Substitutions in a nanobody against riboflavin kinase

The target is riboflavin kinase from Gemmatimonadota, possibly a single domain of it: MTAMLPQEFRGKVVSGDGRGRQIGFPTANIDVADQQLSAIKCGVYDARVSRLGEEFVAIANLGRRPTFDGEQLRLEVHLLDFSCDLYGAEVDVLLLSHLRDEQAFEAVDALSTQIRADIVEVRKRQTIEGGGQSQ

The starting nanobody is: QVQLVESGGGLVRPGGSLRLSCAASGSISRFLLMGWYRQAPGKQRELVARILDYGSTSYADSVKGRFTISRDNAKNAVYLQMNSLKPEDTAVYYCNARDRRRLSVQYWGQGTQVTVSS

The site combines the target's N-terminal loop (Met4 to Pro6), a strand surface bearing Arg48, Glu55, Leu94 and Leu96, and a helix and following loop running from Glu121 to Ile128. Numbering is sequential along each chain and follows no antibody scheme. Every structure and effect on binding here comes from computation, with no measurement behind it. Each step alters the nanobody and is compared with the working design, the best so far.

1. Arg50Pro + Leu103Ala is predicted to be beneficial, and both are kept. In CDR2, Arg50 hydrogen-bonded to the backbone of target Leu5 and Leu96; proline simply rests against Met4 and Pro6. In CDR3, Ala103 gives up target Leu94 and Leu96 but retains Arg48 and a backbone hydrogen bond to Glu55. Nanobody Leu32 now reaches Arg48 and Leu96, and Arg98 pairs with target Glu8, suggesting that smaller side chains let their neighbours settle in.

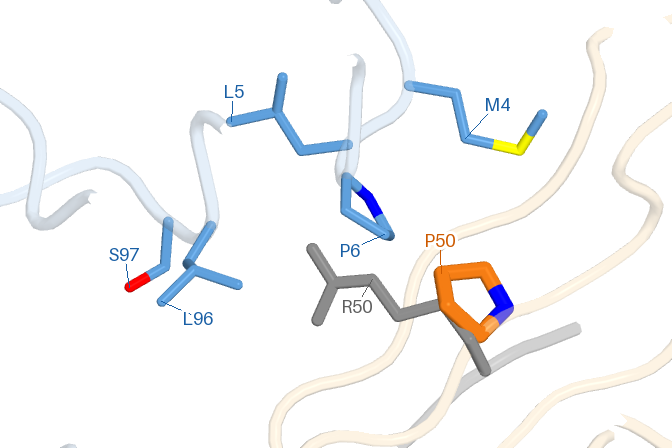
Arg50Pro beside target Met4, Leu5, Pro6 and Leu96, with the old side chain gray, the new one orange and target residues blue. In every panel, a dashed line is a polar contact in that particular model; the discussion ignores those that don't recur across predictions.

2. Leu32Pro + Arg98Ser + Arg102Leu brings a large predicted loss, with no reliable pose, and is discarded. CDR1's Leu32 lay on target Arg48 and Leu96, Arg98 on Glu8 and Leu94, and Arg102 on Glu55. Losing leucine packing or the salt bridge could each be responsible.

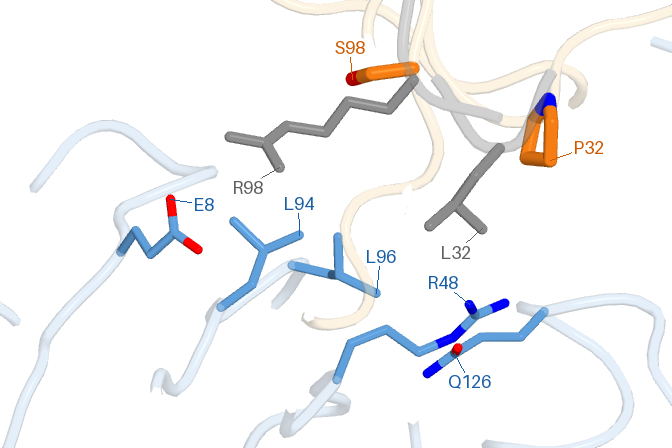
Leu32Pro and Arg98Ser overlaid on the earlier pose, near target Glu8, Arg48, Leu94 and Leu96.

3. With Tyr54Ala + Gly55Ser + Arg100Lys, the modelled interaction gets stronger, and all three carry forward. Ala54 trades tyrosine's hydrogen bond to target Ser97 for a backbone-to-backbone bond with Arg125, perhaps because CDR2 can approach more closely. Ser55 makes no lasting contact. Lys100 retains the backbone bond to target Arg48 and bonds to the backbone of Thr127, a residue that nanobody Asp53 now also engages. The credit cannot be divided.

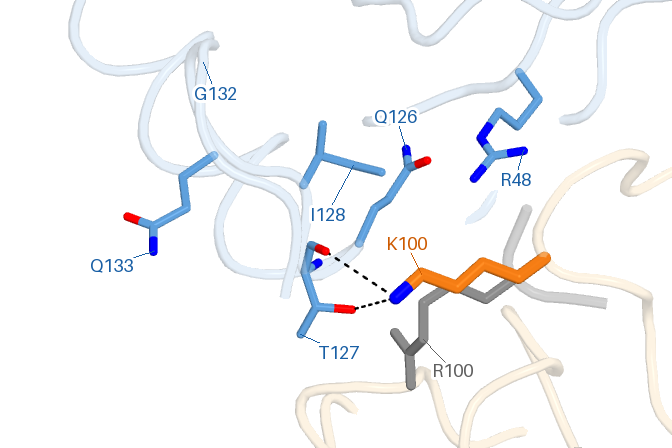
Arg100Lys among target Arg48, Gln126, Thr127 and Ile128.

4. Leu33Lys + Ser58Asn is predicted to be strongly deleterious and yields no dependable pose. Leu33 sat against target Pro6, while Ser58 only grazed Met4 and Leu5. A charge against the nonpolar proline ring is the likelier culprit, though it is not tested alone.

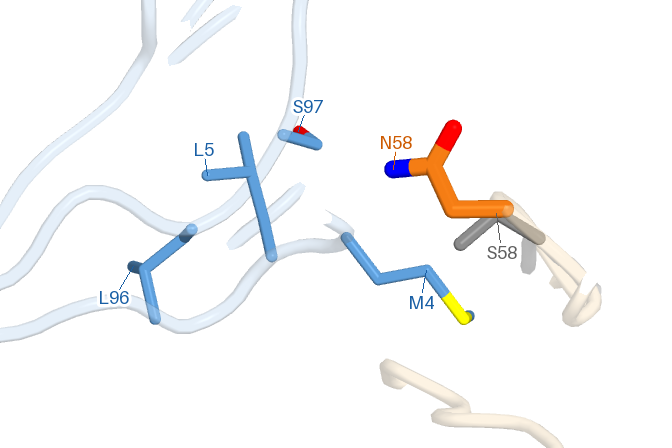
Ser58Asn overlaid on the earlier pose, near target Met4 and Leu5.

5. Ser56Asn + Lys100Tyr + Arg102Ser gives a large predicted loss, and the complex cannot be placed with confidence. Ser56 brushed target Arg125, Lys100 bonded to Arg48 and Thr127, and Arg102 leaned on target Gly53. These contacts do not single out a cause.

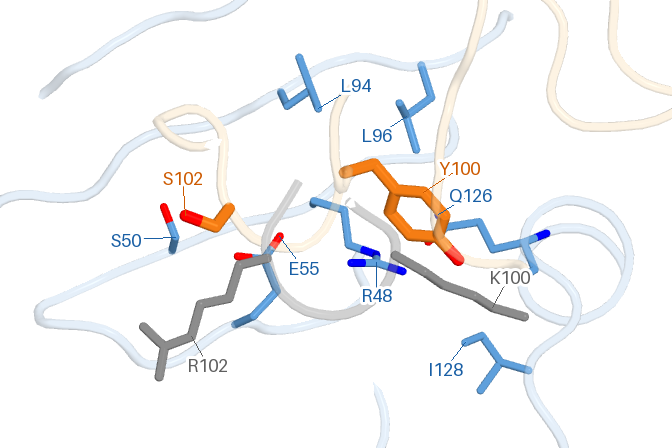
Lys100Tyr and Arg102Ser overlaid on the earlier pose, near target Arg48, Glu55 and Ile128.

6. Ser56Asp + Arg102His is predicted to be neutral, so the working design stands. Asp56 turns a glancing contact with target Arg125 into a salt bridge, but sits near the like charge of Glu121. His102 only skims target Gly53, where arginine packed. Gains and costs may cancel.

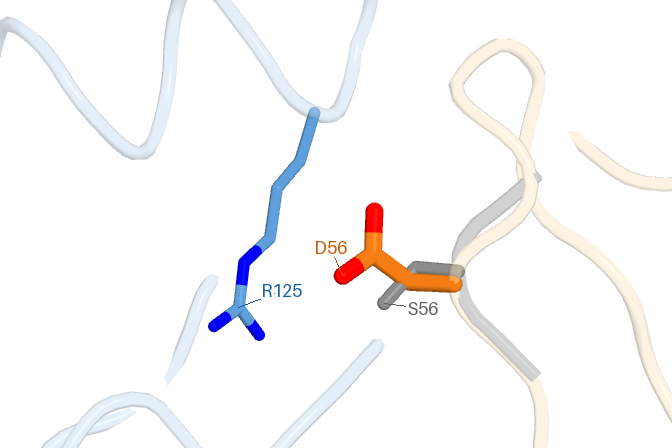
Ser56Asp beside target Arg125.

7. Ser56Gly + Lys100Arg + Ala103Leu makes the modelled interaction much weaker and is dropped. Gly56 lets go of target Arg125. Arg100 adds packing on Thr127 and Ile128, and Leu103 recovers Leu94 and Leu96, yet nanobody Leu32 loses Arg48 and Leu96, and Asp53 its bond to Thr127. This mirrors step 1, hinting that leucines at 32 and 103 compete for one patch.

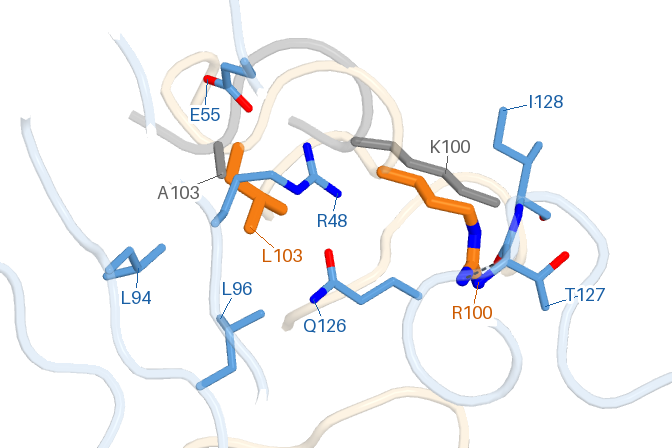
Lys100Arg and Ala103Leu against target Arg48, Leu94, Leu96 and Ile128.

8. Lys100Phe yields a predicted gain and joins the working design. The backbone bond to target Arg48 survives, while packing on Ile128 replaces the bond to Thr127. Nanobody Arg30 now bonds to Thr127's backbone, Leu52 meets Arg125, and Asp53 leaves Thr127 for a salt bridge with Lys124. A nonpolar ring suits isoleucine, but Arg100 reached Ile128 too, so the surrounding rearrangement probably contributes.

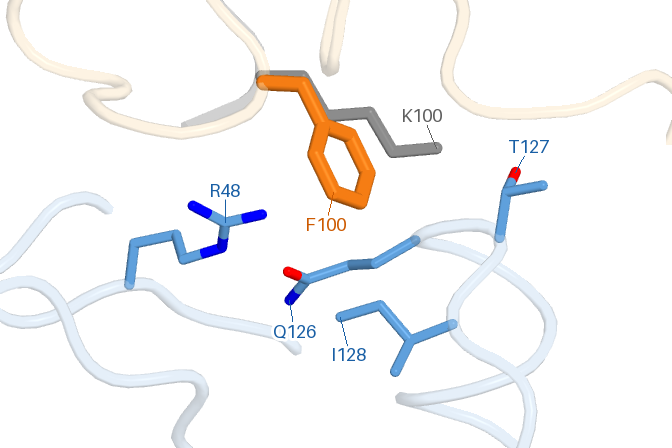
Lys100Phe beside target Arg48, Thr127 and Ile128.

9. Leu52Gln + Asp53Thr + Arg102Gln is rejected with a large predicted loss. Gln52 exchanges packing on target Leu96 and Arg125 for hydrogen bonds to Asp46 and Arg125's backbone. Thr53 forfeits the Lys124 salt bridge, Gln102 remains peripheral, and nanobody Arg30 releases Thr127. The new polar bonds apparently fail to repay the lost packing and charge pairing.

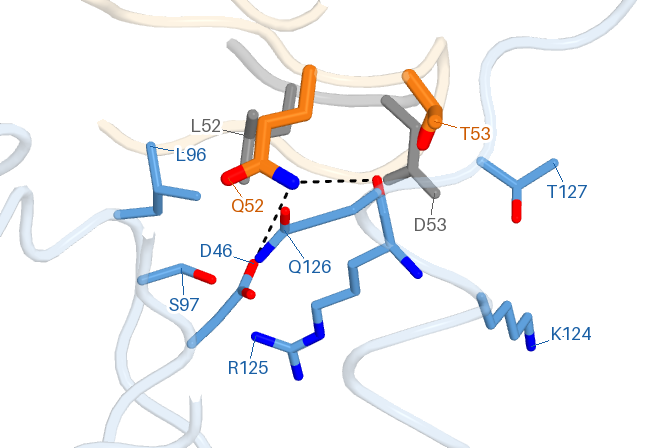
Leu52Gln and Asp53Thr among target Asp46, Leu96, Lys124 and Arg125.

10. Arg98Gln alone is predicted to be strongly deleterious, leaving no trustworthy pose. Arginine paired with target Glu8 and lay along Leu94. Glutamine is shorter and uncharged, so reach, charge or both seem important, which also fits the serine of step 2.

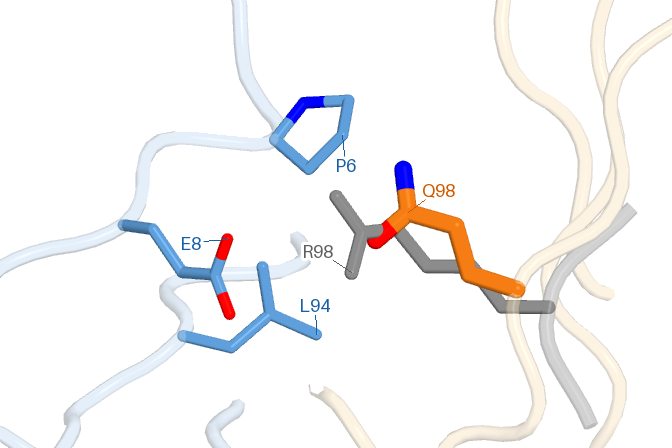
Arg98Gln overlaid on the earlier pose, near target Pro6, Glu8 and Leu94.

11. Arg30Val, in CDR1, causes a large predicted loss and an uncertain pose. Valine's side chain cannot donate the hydrogen bond that arginine made to the backbone of target Thr127. Earlier designs docked without that bond, however, so it may be only part of the explanation.

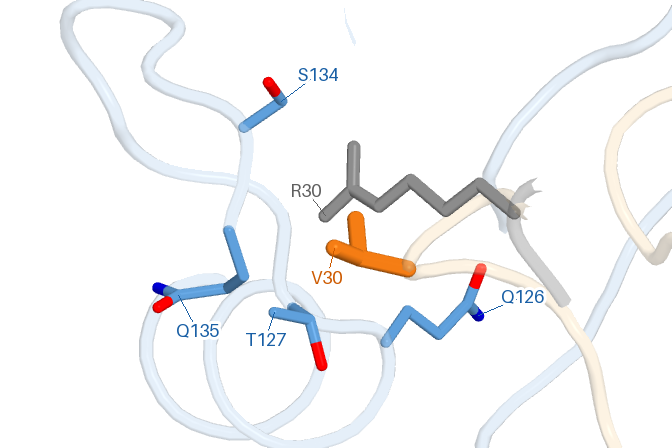
Arg30Val overlaid on the earlier pose, near target Gln126 and Thr127.

12. On Pro50Arg, a return to the starting residue, the modelled interaction gets far weaker, so proline stays. Arginine leaves target Met4 for Pro6 and a salt bridge with Glu8. The nanobody shifts, gaining contacts on target Leu94 and Leu96 but breaking those of its Arg30 with Thr127, Leu32 with Gln126 and framework Leu47 with Met4. The long side chain seems incompatible with the established fit.

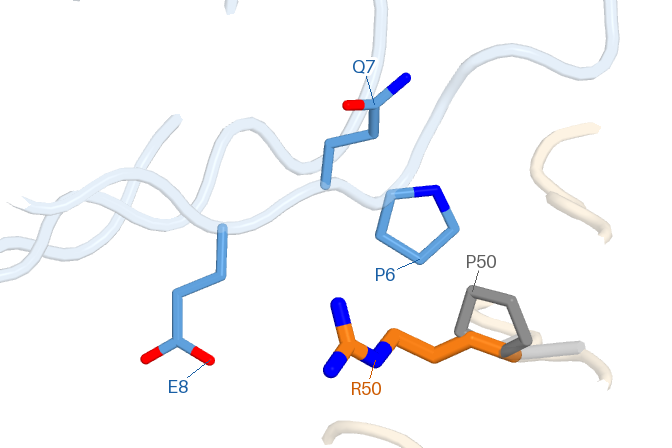
Pro50Arg near target Pro6, Gln7 and Glu8, with the old binder overlaid on the new pose.

13. Leu32Glu + Arg102Lys is predicted to be highly deleterious, with no convincing pose. Leu32 nestled among target Arg48, Leu96 and Gln126, whereas Arg102 hardly reached the target. Burying a carboxylate in leucine's place is the more plausible cause, even with Arg48 nearby.

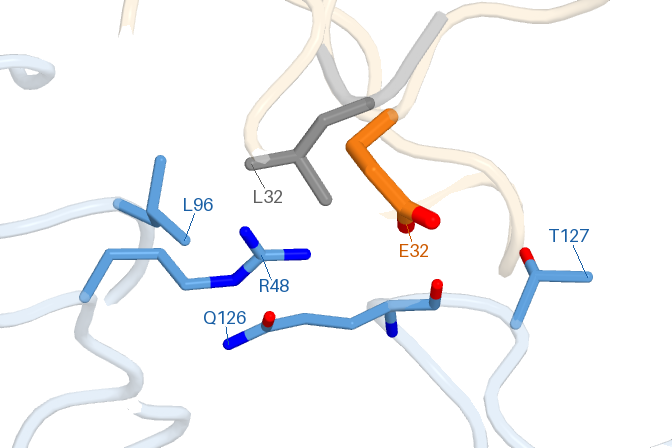
Leu32Glu overlaid on the earlier pose, among target Arg48, Leu96 and Gln126.

14. Asp53Gly + Ala54Asp + Ser55Gly produces a predicted gain and becomes the working design. The salt bridge to target Lys124 passes from position 53 to 54, which had drifted out of contact, while Gly55 gives up serine's bond to that lysine. Nanobody Gly53 and Asp54 both bond backbone-to-backbone with Arg125, and Asp54 packs on Lys124 and Arg125. Flexible glycines may let CDR2 hug the helix end, outweighing Asp54's proximity to Glu121.

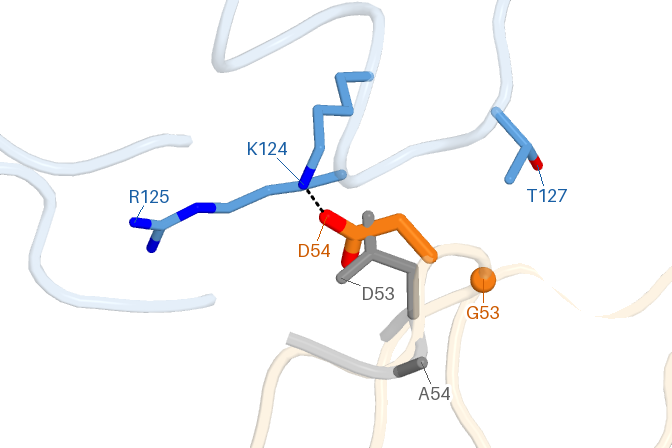
Ala54Asp and Asp53Gly near target Lys124, Arg125 and Thr127, with the old binder overlaid on the new pose.

15. With Leu33Ile + Tyr59Thr + Ala103Ile, the modelled interaction gets much weaker, and none is kept. Position 33 still meets target Pro6, and 59 still just brushes Met4. Ile103 adds packing on Glu55 and Leu94, but the pose moves, and nanobody Arg30 and Gly53 lose their bonds to Thr127 and Arg125. As in step 7, bulk at 103 is a suspect.

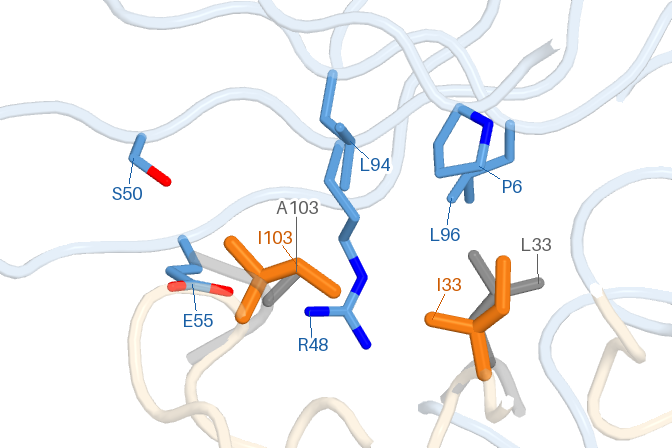
Ala103Ile and Leu33Ile near target Pro6, Arg48, Glu55 and Leu94.

16. Asp54Tyr + Ser56Val + Phe100Arg is predicted to be deleterious and is set aside. Tyr54 still touches target Lys124 but lacks the salt bridge and the backbone bond to Arg125. Val56 packs on Arg125 as serine did, and Arg100 keeps Arg48 but misses Ile128. The pose shifts and nanobody Arg30 loses Thr127, so a looser hold on the helix end and loop probably explains the result.

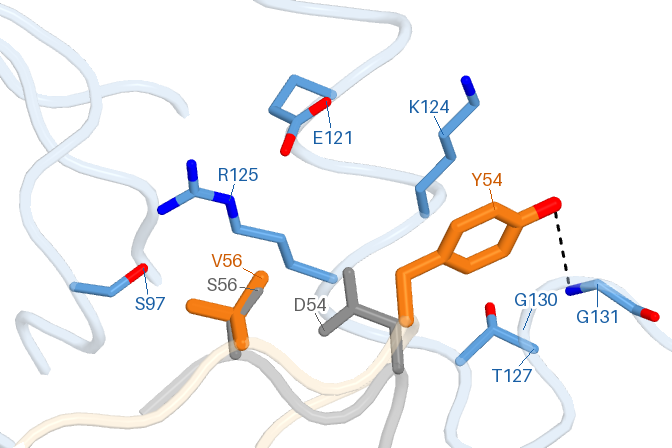
Asp54Tyr and Ser56Val near target Glu121, Lys124 and Arg125.

The best design is that of step 14, with a confidently modelled interface and a large predicted gain over the start. Its net substitutions are Arg50Pro + Asp53Gly + Tyr54Asp + Arg100Phe + Leu103Ala, and its sequence is: QVQLVESGGGLVRPGGSLRLSCAASGSISRFLLMGWYRQAPGKQRELVAPILGDGSTSYADSVKGRFTISRDNAKNAVYLQMNSLKPEDTAVYYCNARDFRRASVQYWGQGTQVTVSS

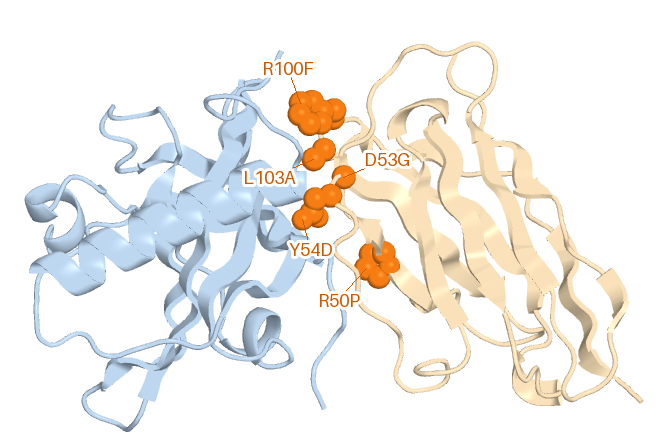
The final complex, with the target pale blue, the binder pale orange and side chains that differ from the start as orange spheres.

For this target, the predictions favor a nonpolar core: nanobody Leu32 and Leu52 over target Leu96, Leu33 on Pro6, Leu47 on Met4, and Phe100 against Ile128. They favor compact residues alongside, Pro50 and Ala103, with the backbones of 100 and 103 bonding to target Arg48 and Glu55. At the helix end, they favor an aspartate flanked by glycines, pairing with target Lys124 while the CDR2 backbone bonds to Arg125. Arginine is preferred at 30, reaching target Thr127, and at 98, lying on Leu94, although its Glu8 salt bridge is not evident in the final model.

The predictions disfavor arginine at 50 and shorter, uncharged replacements at 30 and 98. Less certainly, because these came in combinations, they disfavor polar or charged side chains at 32, 33 and 52, and bulk at 54 or 103. Above all, they argue against adding a local contact that displaces the rest of the interface.